# Minibinder edits against leucine-responsive regulatory protein

Target, leucine-responsive regulatory protein from Pseudomonadota: MLDQIDKNLLAALQENAHLTAQDLSERLNMSASQAGRRRQKLEAEGYIKTYRAHVDAARIGLNVQAFVQVHLATHGPEQARNFARMIELRPEITSVWTLTGDADYLLRVYCADLAALNVLIHDVILPHPTVARVQSQIVMDQLKQDAPLPT

Starting minibinder, 64 residues: MKVRQVTVPLSQAFENGRQEYARLERENYAPVYLHTEKLKGGLARVTIRYLTAEEDRRRSRAHR

Computed backbone of the complex, before any changes:
């Protein structure tokens, strides 16, 4: 169970993961030792999962962002697992969700260009025997980045 | 927004996509949606929705 101090610590760290125990102690009105212990507990208990840099896709040459919906034909659980394993291996696919509703999978994809997207869609995903159809929506502009989760 | 739809052999879906994107690039059109569906008889139906250059410029101005 999170108390209010832990919620404030999570909020601060999501804004700046480089905050030291001293920085946190000043924000949270506690000793640096106490702040460090709370941070370690949140990490150990999995409230803080990982620390990662956010990279600008366009600056590293990934100029196409797309959301790809995949609909599978009627197949058993083994075929679905085979498909999921295949898409997990593709570095272009940075997130995968199963959804309620019409599509079986939603993929977040980054590619260098449309030619690379064409390869992923028509040479990798579509040929898989369990795939019935693939829909791609190309992101025109991302108006909001991944904002901190509210606490 | 404009739509282009073709039916090709499934084995030709990649080459069709390559040609369609090249065509849109020459016209300065912006693809926004691609839908490919397997059909009976080894065919695929490919649908591309895209913006004309004017539509793309208008949308870009709205987001500045």
């Amino acid at each position: 169970m999170l108390d209010q101090i832990d919620k404030n610590l999570l909020a601060a760290l999501q804004e700046n993961a480089h905050l030291t125990a001293q920085d946190l102690s000043e924000r949270l009105n506690m000793s640096a030792s106490q702040a460090g212990r709370r941070r370690q507990k949140l990490e150990a208990e999995g409230y803080i999962k990982t620390y990662r840099a956010h990279v600008d896709a366009a600056r590293i040459g990934l100029n196409v962002q797309a959301f790809v919906q995949v609909h599978l034909a009627t197949h058993g659980p083994e075929q679905a697992r085979n498909f999921a394993r295949m898409i997990e291996l593709r570095p272009e696919i940075t997130s995968v969700w199963t959804l309620t509703g019409d599509a079986d999978y939603l993929l977040r994809v980054y590619c260098a260009d449309l030619a690379a997207l064409n390869v992923l869609i028509h040479d990798v995903i579509l040929p898989h025997p369990t795939v019935a159809r693939v829909q791609s929506q190309i992101v025109m502009d991302q108006l909001k980045q991944d904002a901190p989760l509210p606490t | 927004m404009k739509v282009r739809q073709v039916t090709v052999p499934l084995s030709q879906a990649f080459e069709n996509g390559r040609q369609e994107y090249a065509r849109l690039e020459r016209e300065n059109y912006a693809p926004v949606y691609l839908h490919t569906e397997k059909l009976k008889g080894g065919l695929a139906r490919v649908t591309i929705r895209y913006l004309t250059a004017e539509e793309d410029r208008r949308r870009s101005r709205a987001h500045r």

The target site comprised a helical stretch (L114 to D123), a loop (L126 to V131), a strand (A132 to I138) and the loop after it. Binder strand 2 paired with that strand, helix 1 lay against the helical stretch, and helix 2 reached M140 and L143. Residues numbered above 100 are the target's, and all others named here are the binder's.

All structures and effects came from a predictive model, and real binding may differ. Each mutant was compared with the best design so far, called the parent.

## Helix 1 and the target's helical face

The edit F14→D replaced a helix 1 ring that lay against N118, V119, H122 and D123. With this edit, affinity was predicted to fall sharply. D14 kept the backbone hydrogen bond to N118 and added another bond to it, but lost most of the packing and sat near the negative D123. Lost surface and charge repulsion probably both counted.

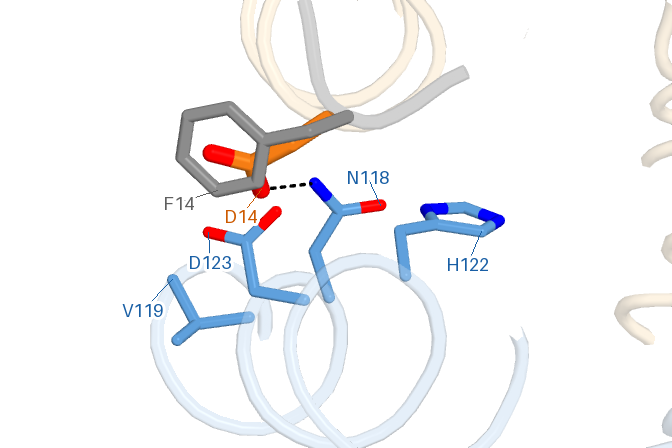
F14→D, with the old side chain in gray, the new one in orange, and target N118, V119, H122 and D123 in blue. These views use one predicted model apiece and draw its polar contacts as dashes; the text goes by what most predictions agree on, which may be fewer bonds.

## The paired strand and helix 2

H35→F + H63→Y changed a strand 2 histidine touching R133 and Q135 and a helix 2 histidine touching L143. Predicted affinity stayed about the same, and the parent was kept. Both new rings met the same partners, suggesting that they offered little beyond histidine. Nearby, L34 reached H122 and Y33 lost its hydrogen bond to Q135.

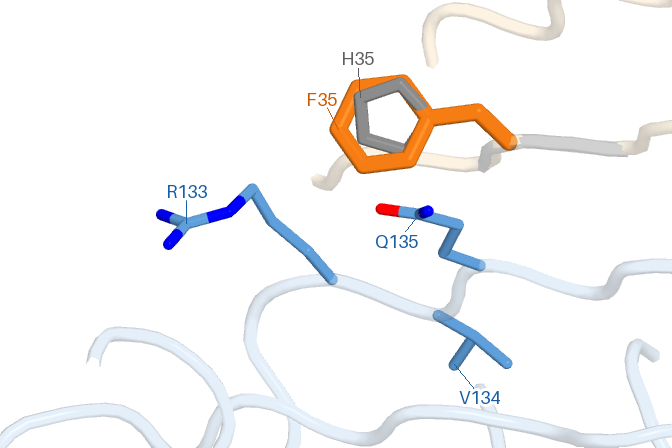
H35→F beside target R133, V134 and Q135.

S60→K altered a helix 2 serine with no lasting target contact. In the model, this form performed better than the parent and replaced it. K60 made no lasting contact either, although L34 now rested against S136. The contacts did not clearly explain the gain.

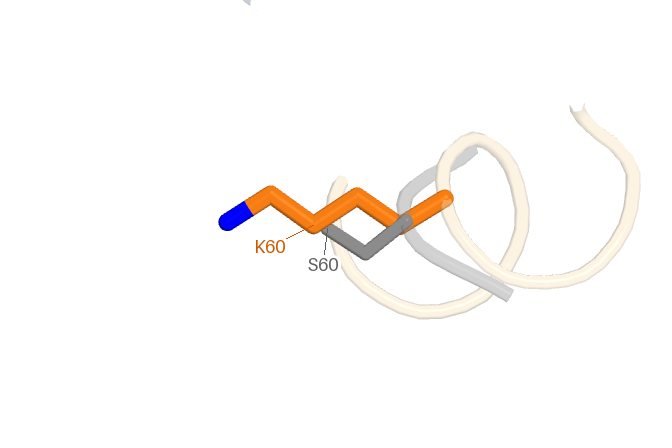
S60→K, with no target residue near enough to draw.

T36→W replaced a strand 2 threonine that hydrogen-bonded to H122, fitted against H122 and L126, and paired with the V134 backbone. With the edit applied, binding was expected to weaken greatly. W36 kept the pairing and packing and reached I121, but lost the H122 bond. L10 and A13 lost their packing, while A13 gained a backbone hydrogen bond to H122 and R59 a salt bridge with D141. The bulky indole probably disturbed the seating of helix 1.

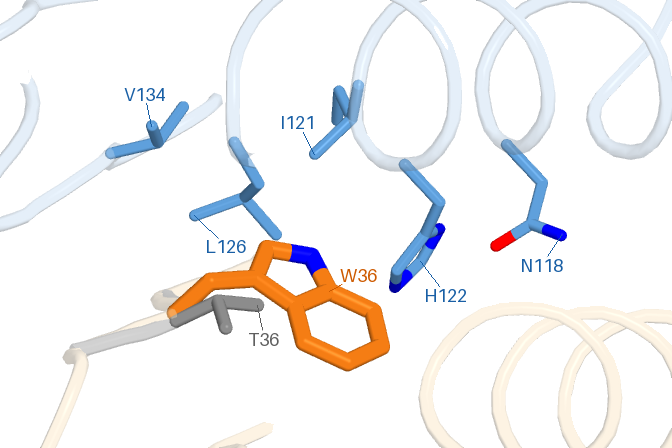
T36→W among target N118, I121, H122, L126 and V134.

L34→S shortened a strand 2 leucine that touched S136 and paired with its backbone. Predicted affinity stood about level with that of the parent, which was retained. S34 kept only the backbone bond, and Y33 stopped packing against Q135. The leucine side chain apparently contributed little in this parent.

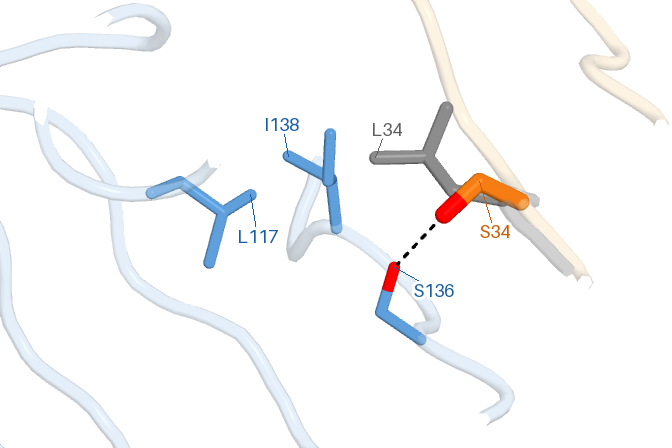
L34→S near target L117, S136 and I138.

## Helix 1 and strand 2 around H122 and R133

G17→T + Y21→L changed two helix 1 positions: the glycine only grazed N118 and H122, while the tyrosine lay against L114 and N118. Set against the parent, the mutant's computed binding was judged better, and both edits were carried forward. T17 packed against N118 and H122, and L21 kept only L114. The A13–H122, F14–D123 and L34–S136 contacts faded. Threonine may have filled a gap left by glycine, but neither edit was tested alone.

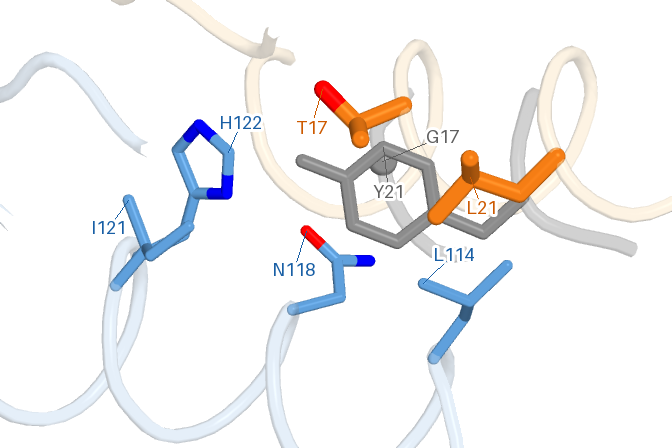
G17→T + Y21→L facing target L114, N118, I121 and H122.

H35→E put an acid in place of the histidine lying against R133 and Q135. With the binder carrying it, affinity was predicted to rise, and this mutant became the parent. E35 kept both contacts and added a salt bridge with R133. Charge pairing was the likely benefit, since the earlier phenylalanine had touched the same residues in a mutant that showed no gain.

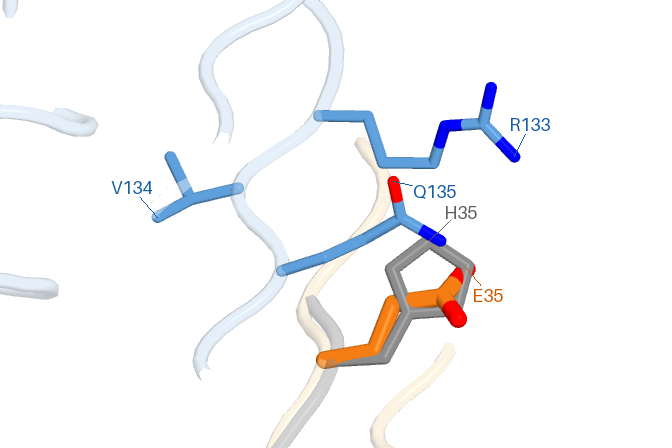
H35→E beside target R133, V134 and Q135.

T17→I removed the hydroxyl from the helix 1 residue contacting N118 and H122 and added bulk. Predicted affinity was essentially unchanged, so threonine stayed. I17 touched N118 but not H122, and L34 lost a contact with I138. The hydroxyl therefore seemed dispensable.

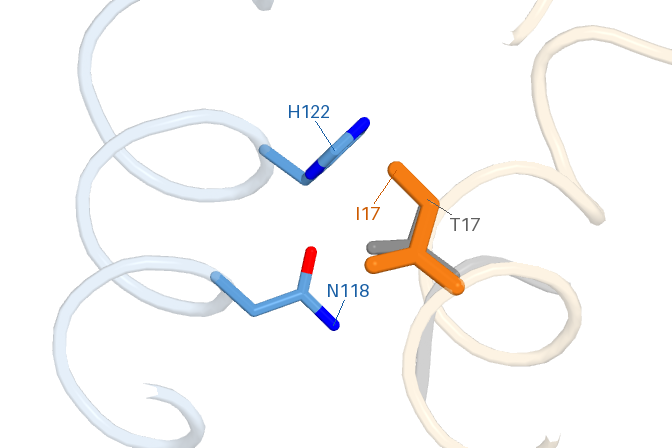
T17→I facing target N118 and H122.

E35→D shortened the acid that bridged to R133 and lay against R133 and Q135. The modelled form performed on a par with the parent and was not adopted. D35 gave up packing against R133 but kept the salt bridge and the Q135 contact, while K38 gained packing against A132. Charge appeared to matter more than length.

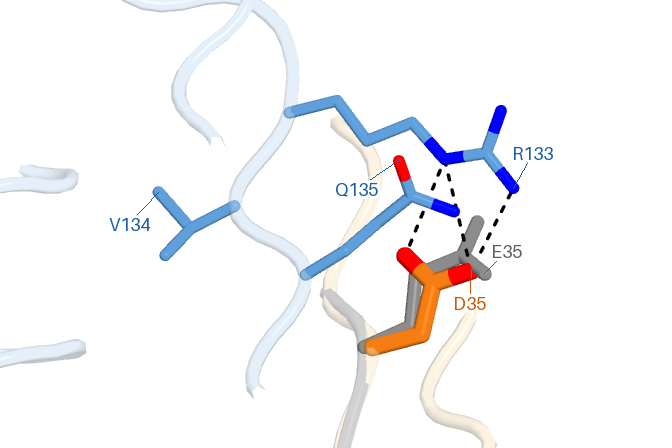
E35→D beside target R133, V134 and Q135.

T36→Y replaced the threonine that hydrogen-bonded to H122 and nestled against H122 and L126. With this edit, the hold on the target was expected to weaken. Y36 kept the V134 pairing, reached I121 and hydrogen-bonded to N118 instead of H122. F14 lost its backbone bond to N118, and the T17–H122 and L34–I138 contacts disappeared. As with tryptophan, a large ring seemed to gain contacts at its neighbours' expense.

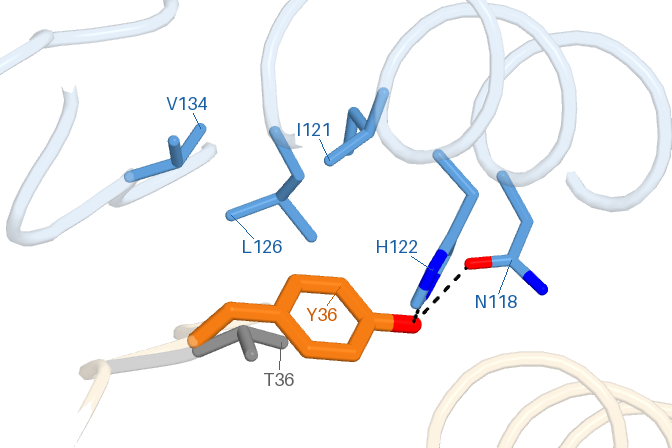
T36→Y among target N118, I121, H122, L126 and V134.

A13→M + F14→P changed a helix 1 alanine that just brushed H122 and the ring covering N118, V119 and H122. Predicted affinity stood below that of the parent. M13 reached H122 and L126, while P14 kept the backbone bond to N118 but packed only against H122. L21 shifted from L114 to N118, E25 met L114, and L34 traded I138 for H122. Losing the ring and straining the helix with proline were plausible causes, though the two edits' effects could not be separated.

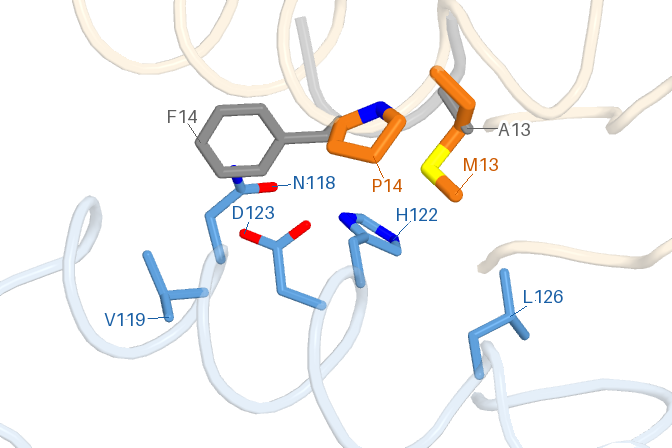
A13→M + F14→P against target N118, V119, H122, D123 and L126.

L21→I + E37→Q altered the helix 1 contact with L114 and a strand 2 contact with R133. Compared with the parent, predicted binding was judged about equivalent, and neither edit was kept. Both residues retained their partners. K38 gained packing against A132 and H63 against L143, while L34 left I138. E37 had formed no salt bridge, which may explain why its charge seemed expendable.

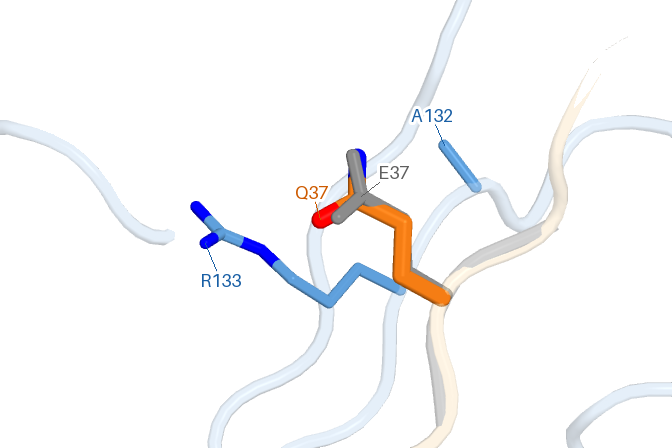
E37→Q beside target A132 and R133.

## The target strand and its flanking loops

K38→Y replaced a strand 2 lysine that hydrogen-bonded to the backbones of L126, H128 and V131, lay against L126 and V131, and paired with the A132 backbone. For a binder carrying this edit, affinity was predicted to fall steeply. The model could not place the mutant reliably, leaving its contacts unknown. Lysine's ammonium group can serve several backbone carbonyls at once, an arrangement tyrosine probably could not reproduce.

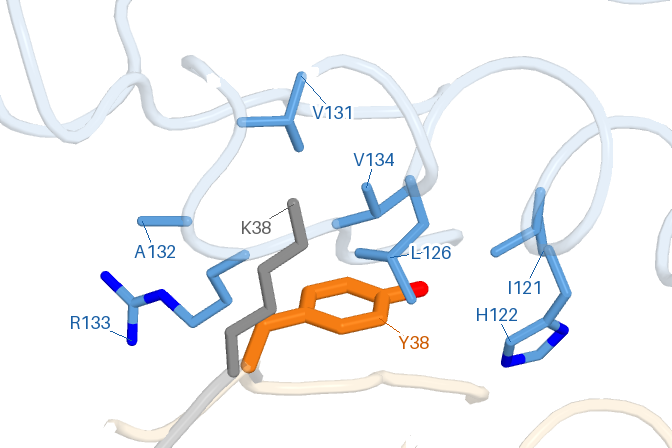
K38→Y laid onto the parent's pose, with target I121, H122, L126, V131, A132, R133 and V134.

L34→Q changed the leucine that paired with S136 and, in this parent, touched I138. Predicted affinity went far down. Q34 kept the backbone bond but not the I138 contact, and T36 stopped packing against H122. Serine had been tolerated in an earlier parent, so losing leucine was probably not the whole cause. The longer polar side chain may have been harder to fit into a largely nonpolar space.

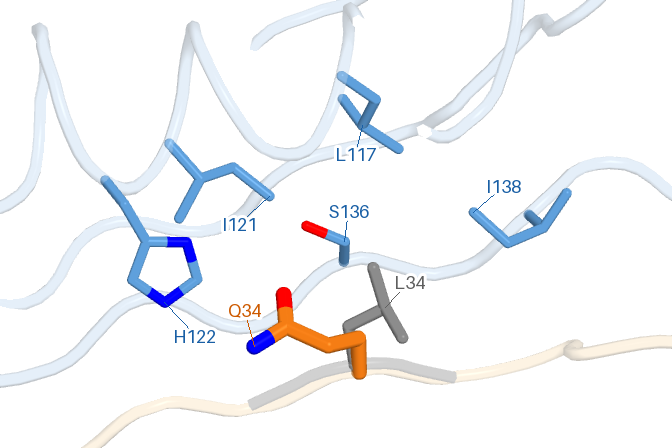
L34→Q among target L117, I121, H122, S136 and I138.

V32→L enlarged a strand 2 valine that paired with the I138 backbone and touched M140. In the model, this form performed about as well as the parent, which stayed. L32 preserved both interactions, and P31 gained contact with I138. Either aliphatic side chain seemed adequate beside the flexible methionine.

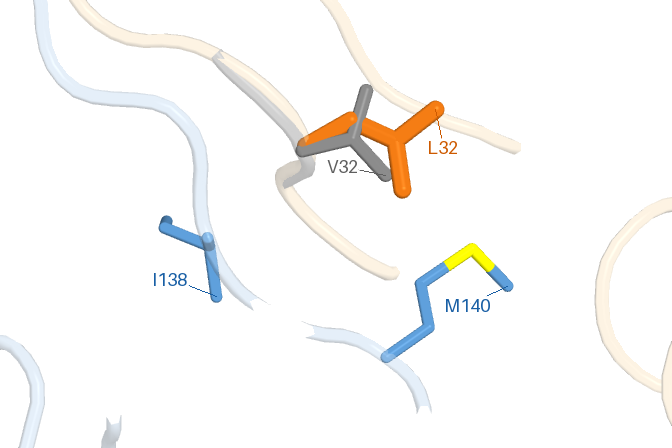
V32→L beside target I138 and M140.

R59→H replaced the helix 2 arginine resting on M140. With the edit applied, binding was expected to persist largely unchanged, and arginine was retained. H59 still met M140, while K38 gained packing against A132 and H63 against L143. This contact apparently did not require a full positive charge.

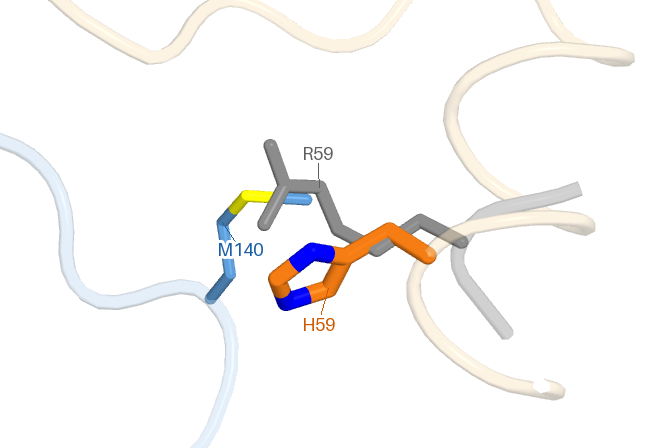
R59→H beside target M140.

## The whole interface

The best design carried G17→T + Y21→L + H35→E + S60→K, and its predicted binding was far better than that of the start, with a confidently modelled interface.

Final sequence: MKVRQVTVPLSQAFENTRQELARLERENYAPVYLETEKLKGGLARVTIRYLTAEEDRRRKRAHR

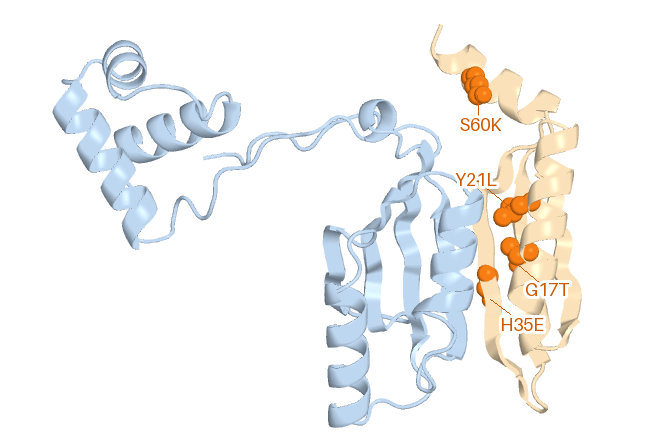
The final complex, with the target in pale blue, the binder in pale orange and side chains differing from the start as orange spheres.

The predictions favored a binder strand paired through positions 32, 34, 36 and 38 with target I138, S136, V134 and A132. Along it, they favored lysine at 38 to grip the loop backbone, a compact threonine at 36 to bond with H122, and either acid at 35 to meet R133. Valine or leucine served at 32, and leucine at 34, where serine was also tolerated.

On helix 1, they favored phenylalanine at 14 over N118, V119 and H122, with threonine or isoleucine at 17 accompanied by leucine or isoleucine at 21 against L114. Lysine at 60 helped for no evident reason, and positions 37, 59 and 63 accepted the replacements tried. The predictions argued against aspartate at 14 near D123, proline at 14 together with methionine at 13, glutamine at 34, large aromatic rings at 36, and tyrosine at 38.